Engineer: The target is an endonuclease, possibly a single domain of it: MATKKPKLELEKETRERIASFFRSSGYVVQQEVKNPYGRADIIIKEYLPSGELRVHIVEVKRRNDSNSLKESISQLRHYAMHYGSNTKLYFCTSDKSKLSEESKRIMQANPDILYKVF

The starting nanobody, numbered sequentially along its chain, is: QVQLQESGGGLVQAGGSLRLSCAASGRTISNYSMGWYRQAPGKERELVATIHPFDLTKYADSVRGRFTIARDNAKNTVYLQMNSLNPEDTAVYYCNAKRSEDWGEEAEEYWGQGTQVTVSS

Here is the predicted structure of the unmutated complex.
């Protein structure tokens, strides 16, 4: 028998809010996409004024603990192997709690991965 | 309570460049969608450029390739670099800050007072 807890937003629901926002803003958005190297929760495509494509690769986790960060960083790195230098990498969460010291250290070691709270 | 102060407008010859600044105070703007709008006399206000969270950008077709929007979170400021200006770019330029309820916050919108840009032939 499943426990009756107040329902927290699922990662799927958070992903859809992000995707819907960027689609309504006019961007090409893909969800749960795979390539030979990995899987991404959200891909947002931006065409720069030069005509060059910039790809935004987003991982969404409900929590911001060190294990969630490590898992997401691995997924981002693997998926990004398919792309060149014109990519941006994001860890996104709805968890508003302060990062632990370990989590801060992890993000400091990965300065190209942007941390965002929703 | 976000206050927006535009600067950098003025008179410039066609083909020239200007850089507009929008300094924000009261709150950090990193989670806001920031935008530049313009309004020429007798015309409706139109979007020129926007920069969203994640620094994704979008431009009006009439300025694509000539204008660049950028955000400097350390200075809490948004810039509009305007190159290859022509007389059709003459307008009052307004800075705008929006935060959508989609981001788990109440919706907010703020406007600056505007800065005049005049491009002469």
């Amino acid at each position: 028998m499943a426990t009756k807890k107040p329902k927290l937003e699922l990662e799927k629901e958070t992903r859809e809010r992000i995707a819907s926002f960027f689609r309504s803003s006019g961007y090409v958005v893909q969800q749960e996409v795979k390539n030979p190297y990995g899987r991404a929760d959200i891909i947002i495509k931006e065409y720069l004024p030069s005509g060059e494509l910039r790809v935004h690769i987003v991982e969404v986790k409900r929590r911001n603990d060190s294990n969630s960060l490590k898992e997401s960083i691995s997924q981002l790195r693997h998926y990004a192997m398919h792309y060149g230098s014109n990519t941006k990498l994001y860890f996104c969460t709805s968890d508003k709690s302060k990062l632990s010291e370990e989590s801060k250290r992890i993000m400091q070691a990965n300065p190209d991965i942007l941390y965002k709270v929703f | 309570q976000v206050q927006l102060q535009e600067s950098g407008g003025g008179l410039v010859q066609a083909g020239g460049s200007l850089r507009l600044s929008c300094a924000a105070s009261g709150r950090t703007i990193s989670n806001y969608s920031m935008g530049w709008y313009r309004q020429a006399p007798g015309k409706e206000r139109e979007l020129v450029a926007t920069i969203h969270p994640f620094d994704l950008t979008k431009y009006a077709d009439s300025v694509r390739g000539r204008f660049t929007i950028a955000r400097d979170n350390a200075k809490n400021t948004v810039y509009l670099q305007m190159n290859s200006l022509n007389p059709e770019d003459t307008a009052v330029y307004y800075c705008n800050a929006k935060r959508s309820e989609d981001w788990g916050e109440e919706a907010e919108e703020y406007w600056g007072q505007g800065t005049q840009v005049t491009v002469s032939s």

Analyst: All structures and binding effects here are computed, not measured.

Engineer: Does S100F, in the binder's CDR3, improve affinity for the target?

Analyst: No, predicted affinity is steady. Ser100 rests against the target's Phe21, and phenylalanine reaches Phe118 as well, while binder Phe54 picks up target Val58. But binder Trp103 loses Phe22 and Phe118, and binder Asp102 loses its backbone hydrogen bond to Arg17. The gains and losses seem to cancel, so the parent sequence, our best so far, stays.

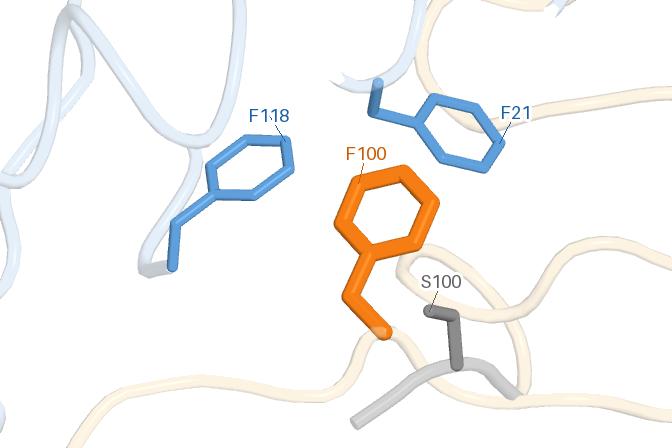
S100F beside target Phe21 and Phe118, with the old side chain gray, the new one orange and target residues blue. These views use one predicted model apiece and draw its polar contacts as dashes; the description keeps to bonds found in a majority of the models.

Engineer: Assume H52M is introduced in CDR2. Is binding predicted to drop?

Analyst: Yes, it's predicted to drop. His52 lies against Tyr27 in a target loop, and with methionine the binder can't be placed reliably. A flexible chain may be a poor substitute for a flat, polar ring there.

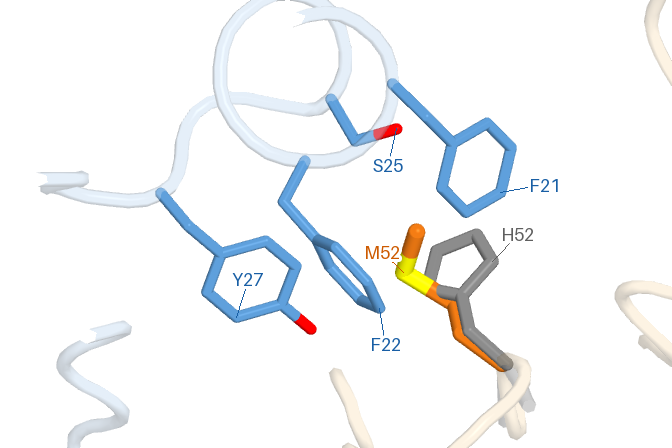
H52M with target Phe21, Phe22, Ser25 and Tyr27.

Engineer: Does L56S undermine what the parent sequence already does well?

Analyst: Yes, it undermines predicted binding. The binder's Leu56 sits among the target's Phe22, Tyr27 and His56. The variant's placement is uncertain, but small, polar serine would probably leave those rings poorly covered.

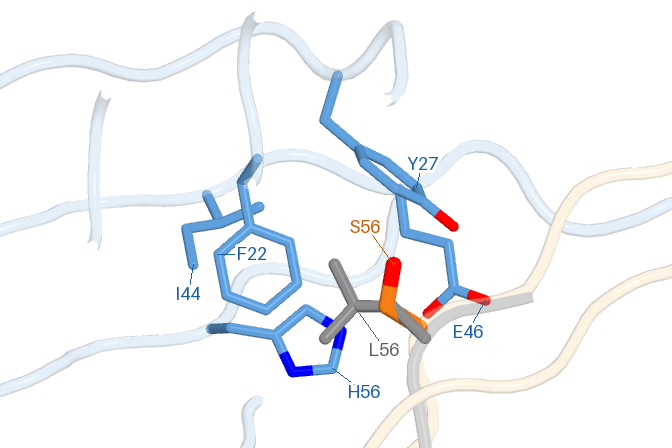
L56S, laid onto the earlier design's pose, with target Phe22, Tyr27, Ile44, Glu46 and His56.

Engineer: Would L56V+T57E+G104N count as affinity maturation?

Analyst: No, it erodes predicted affinity, and no dependable binding mode emerges. Valine shortens the reach of binder Leu56. Binder Thr57 makes backbone hydrogen bonds with target Tyr27 and Glu46, so glutamate could bring like charges together. Gly104 only brushes target Arg17. Any of the changes might be responsible.

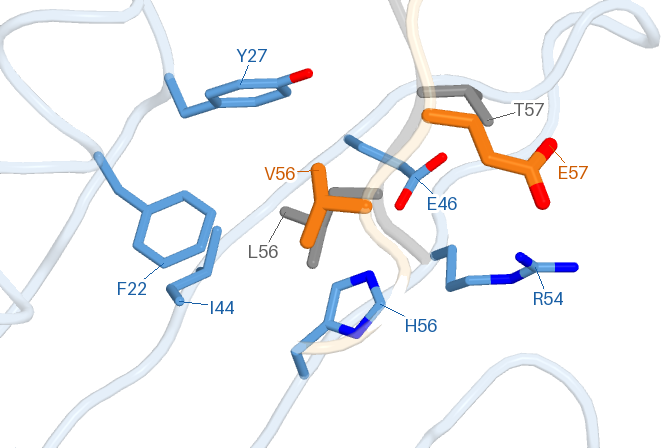
L56V and T57E with target Phe22, Tyr27, Ile44, Glu46, Arg54 and His56.

Engineer: Rank T57Y against the parent sequence. Which binds more strongly?

Analyst: The parent sequence is predicted to be stronger. Backbone hydrogen bonds like those of Thr57 to the target's Tyr27 and Glu46 depend on loop shape, which a bulky ring might disturb. That's tentative, since the variant has no trustworthy pose.

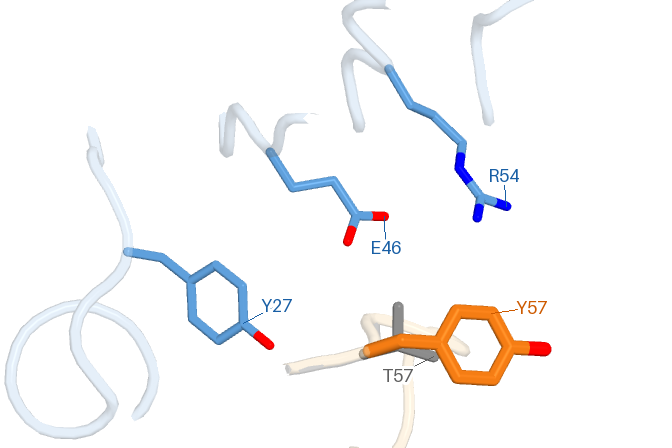
T57Y with target Tyr27, Glu46 and Arg54.

Engineer: Does D102L, in CDR3, improve affinity?

Analyst: Yes, predicted affinity improves greatly. Asp102 makes a backbone hydrogen bond with the target's Arg17 and leans on Phe21. Leucine keeps both and adds Ser20, on the same helix. A nonpolar side chain probably suits the face of Phe21 better than a carboxylate, which is costly to strip of water. D102L joins the parent sequence.

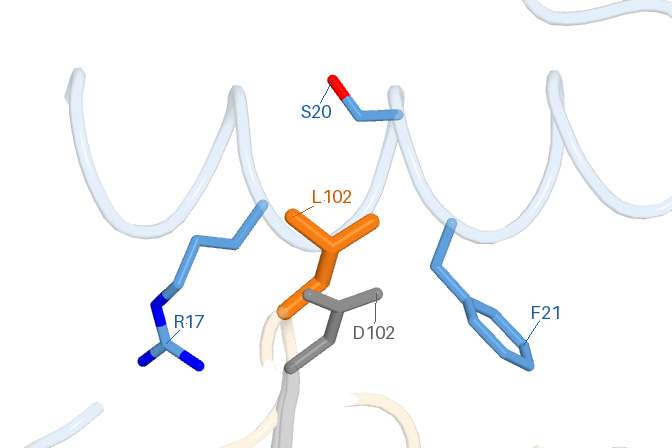
D102L with target Arg17, Ser20 and Phe21.

Engineer: Suppose the next step is L56F. Is binding predicted to drop?

Analyst: Yes, it's predicted to drop sharply. In this parent, binder Leu56 touches target Phe22, Tyr27, Glu46 and His56. With phenylalanine the complex is no longer modelled convincingly. The rigid ring may not fit with the surrounding CDR2 residues as they are.

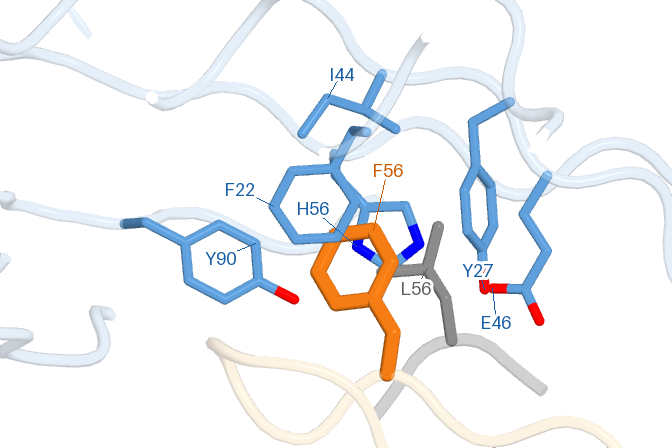
L56F with target Phe22, Tyr27, Ile44, Glu46, His56 and Tyr90.

Engineer: Does F54W+L56F+T57I undermine the parent sequence's hold on the target?

Analyst: No, it's predicted to build on it. Binder Trp54 keeps the contacts of Phe54 with target Phe22, Tyr90, Cys92, Lys116 and Phe118, but gives up Ile44 and a backbone hydrogen bond to Tyr90. Binder Phe56 takes over Ile44 while keeping leucine's partners. Ile57 only grazes target Tyr27 and Glu46, without the earlier backbone bonds.

Since L56F alone lowers predicted binding, its neighbours may let the ring settle, with nonpolar packing making up for lost hydrogen bonds. No single change can take the credit, and all three carry forward.

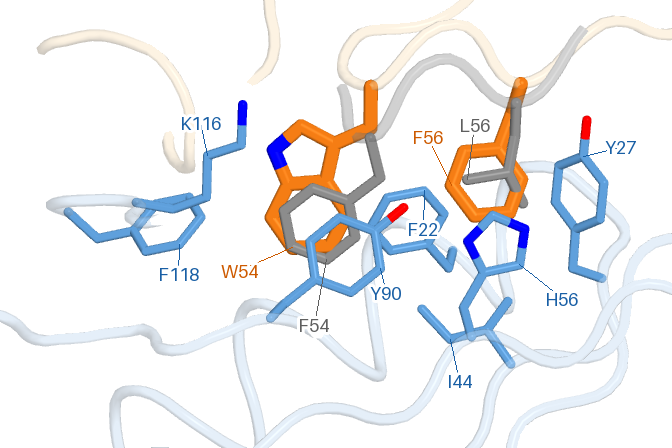
F54W and L56F with target Phe22, Tyr27, Ile44, His56, Tyr90, Lys116 and Phe118.

Engineer: Would P53F be an affinity-maturing change?

Analyst: No, it badly erodes predicted affinity. Binder Pro53 nestles against the target's Phe21, and the variant finds no reliable position. Proline may hold the CDR2 turn in shape, and phenylalanine would both loosen it and add bulk.

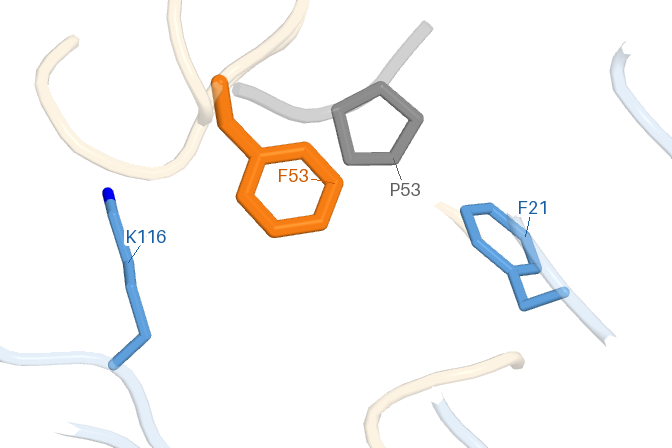
P53F with target Phe21 and Lys116.

Engineer: Which binds more strongly, W103S or the parent sequence?

Analyst: The parent sequence, by prediction. Binder Trp103 spans the target's Phe21, Phe22 and Phe118, whereas serine makes no lasting contact. Binder Leu102 gains Phe22 and trades packing against Arg17 for a backbone hydrogen bond, and binder Arg64 reaches target Pro49. That apparently can't replace a broad indole among aromatic rings.

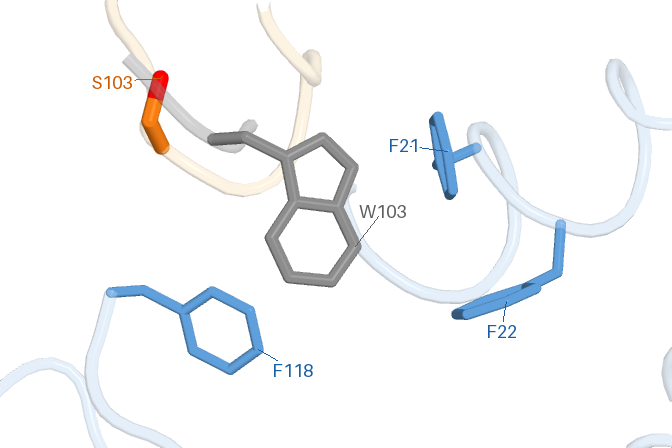
W103S with target Phe21, Phe22 and Phe118.

Engineer: Does W54D improve affinity?

Analyst: No, predicted affinity falls steeply. Binder Trp54 fills a largely nonpolar site formed by target Phe22, Tyr90, Cys92, Lys116 and Phe118. The variant's pose is unresolved, but aspartate would likely leave a gap and bury a charge, even with the lysine nearby.

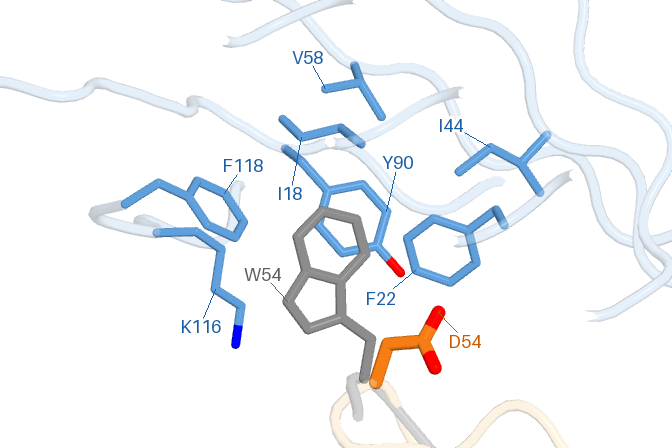
W54D, laid onto the earlier design's pose, with target Ile18, Phe22, Ile44, Val58, Tyr90, Lys116 and Phe118.

Engineer: Assume H52G is introduced. Is binding predicted to drop?

Analyst: Yes, and by a lot. His52 now touches target Ser25 and Tyr27, and glycine holds on to neither. Binder Trp103 also loses Phe22. Binder Trp54 gains Val58 and binder Lys58 hydrogen-bonds to the backbone of Ser25, evidently without compensating. Together with the methionine result, this suggests that histidine's particular shape matters.

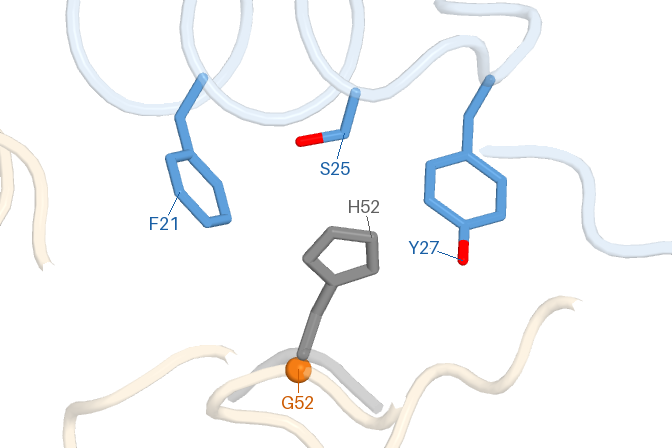
H52G with target Phe21, Ser25 and Tyr27.

Engineer: Does W54F+D55K+K58T undermine what the parent sequence does well?

Analyst: Yes, it severely undermines predicted binding, and the binder's placement becomes doubtful. The changes shrink the ring at binder position 54, reverse the charge of Asp55, which barely reaches target Glu46, and replace Lys58, which lies along target Tyr27. Phe54 is accommodated in earlier designs, though beside different neighbours, so I can't single out a cause.

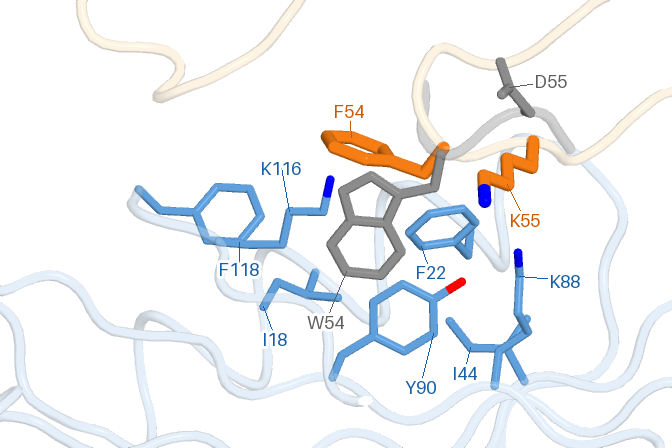
W54F and D55K, laid onto the earlier design's pose, with target Ile18, Phe22, Ile44, Lys88, Tyr90, Lys116 and Phe118.

Engineer: Would L102Y count as affinity maturation?

Analyst: Yes, it's predicted to mature affinity. In this parent, Leu102 contacts target Arg17, Ile18, Phe21 and Phe118. Tyrosine instead lies against Ser20 and Phe21, with a backbone hydrogen bond to Arg17. Binder Trp54 gains Val58, while Trp103 loses Phe22. A ring with a polar tip may suit this partly polar helix surface. L102Y enters the parent sequence.

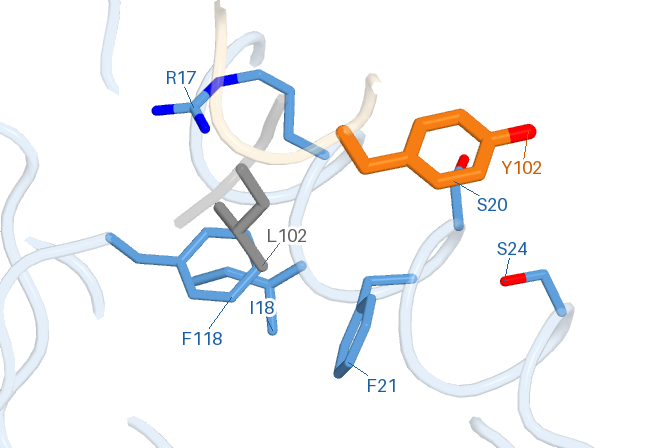
L102Y with target Arg17, Ile18, Ser20, Phe21, Ser24 and Phe118.

Engineer: Rank H52Y+S100Y+Y102W against the parent sequence.

Analyst: The parent sequence is predicted to bind far more strongly. Binder His52 meets target Ser25 and Tyr27, while Ser100 and Tyr102 both meet Phe21. Enlarging them all could crowd the helix, but without a credible pose the effects can't be separated.

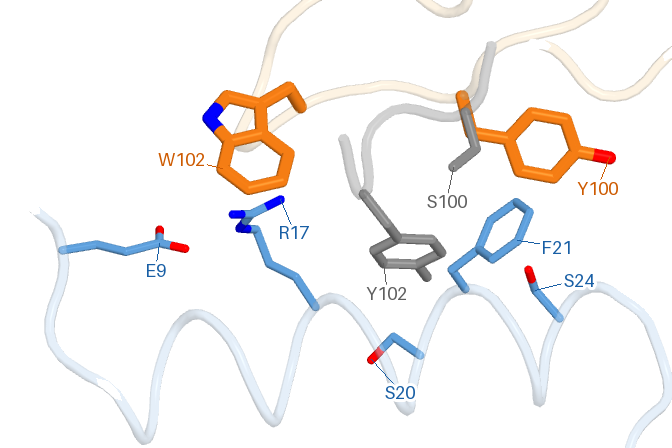
Y102W and S100Y, laid onto the earlier design's pose, with target Glu9, Arg17, Ser20, Phe21 and Ser24.

Engineer: Does D55G improve affinity?

Analyst: No, predicted affinity drops heavily, and the binding mode is left uncertain. Binder Asp55 has no consistent target contact, so contacts don't explain this. It sits between Trp54 and Phe56, and glycine might make the loop presenting those rings too flexible.

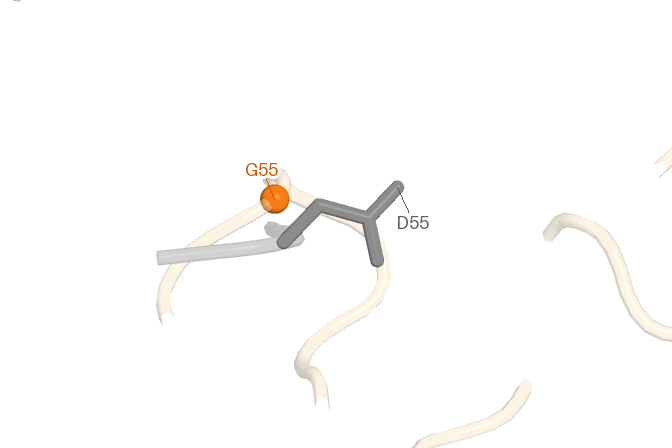
D55G, with no target residue close enough to be drawn.

Engineer: With I57H+Y102F+G104A, is binding predicted to drop?

Analyst: Yes, it's predicted to drop substantially, with no well-defined complex. Binder Ile57 only skims target Tyr27 and Glu46, and Gly104 only skims Arg17. Tyr102, against target Ser20 and Phe21, loses its hydroxyl. That loss could matter, but so could altered loop shapes at positions 57 and 104.

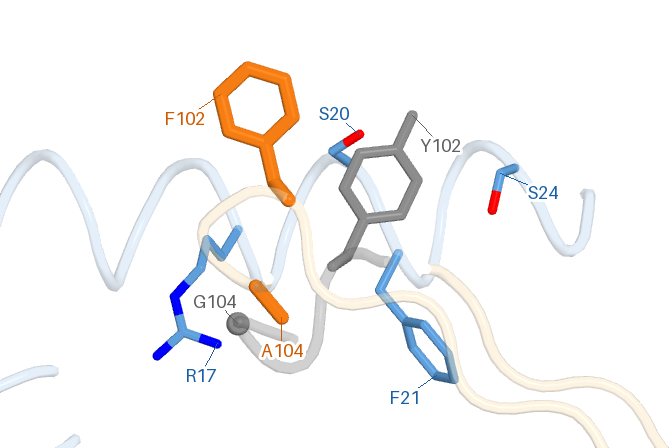
Y102F and G104A with target Arg17, Ser20, Phe21 and Ser24.

Engineer: Does F56W undermine the parent sequence's hold?

Analyst: Yes, it greatly weakens predicted binding. Binder Phe56 is already surrounded by target Phe22, Tyr27, Ile44, Glu46 and His56. Tryptophan yields no convincing placement, probably because the indole is too large for that space.

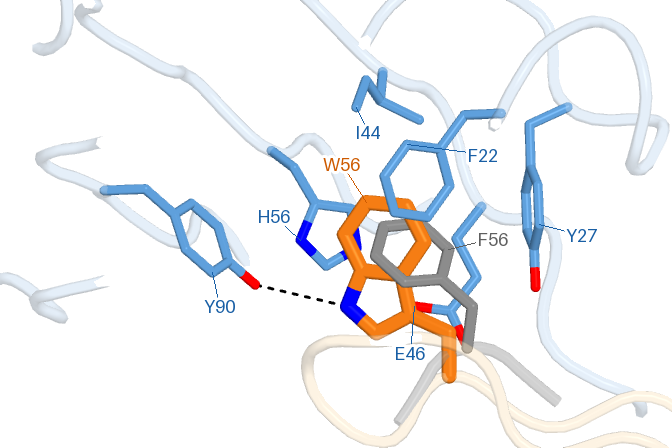
F56W with target Phe22, Tyr27, Ile44, Glu46, His56 and Tyr90.

Engineer: Which design comes out best overall?

Analyst: The one carrying F54W+L56F+T57I+D102Y relative to the start. It's predicted to bind far better than the starting nanobody, with a confidently modelled interface: QVQLQESGGGLVQAGGSLRLSCAASGRTISNYSMGWYRQAPGKERELVATIHPWDFIKYADSVRGRFTIARDNAKNTVYLQMNSLNPEDTAVYYCNAKRSEYWGEEAEEYWGQGTQVTVSS

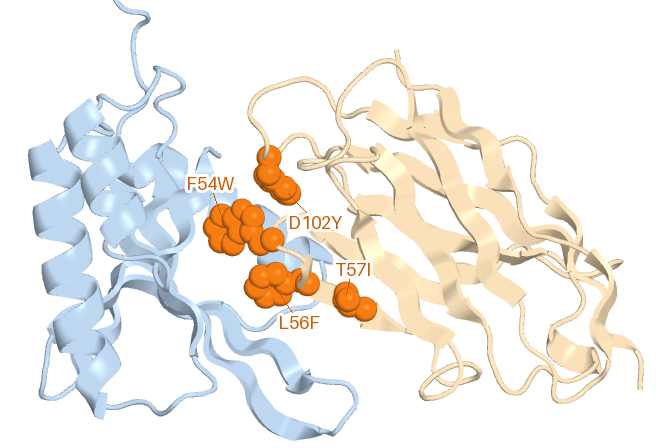
The whole final complex, with the target pale blue, the binder pale orange and side chains that differ from the start as orange spheres.

Engineer: So what does this target want from a binder?

Analyst: The predictions favor well-fitted rings against its aromatic helix face and adjoining strands. In CDR2, binder Trp54 covers target Phe22, Val58, Tyr90, Cys92 and Lys116, while Phe56 sits among Phe22, Tyr27, Ile44, Glu46 and His56. Those rings are favored as a set with Ile57. In CDR3, position 102 prefers leucine to aspartate, and tyrosine to leucine, beside target Ser20 and Phe21, and Trp103 supplies a broad ring against Phe21 and Phe118.

They also favor keeping binder His52 by target Tyr27, Pro53 by Phe21, and Asp55 despite its lack of contacts. They disfavor aspartate at binder position 54, serine at 56 or 103, and indiscriminate bulk: phenylalanine at 53, tryptophan at 56 and tyrosine at 57 all lower predicted binding, and phenylalanine at 100 brings no net gain.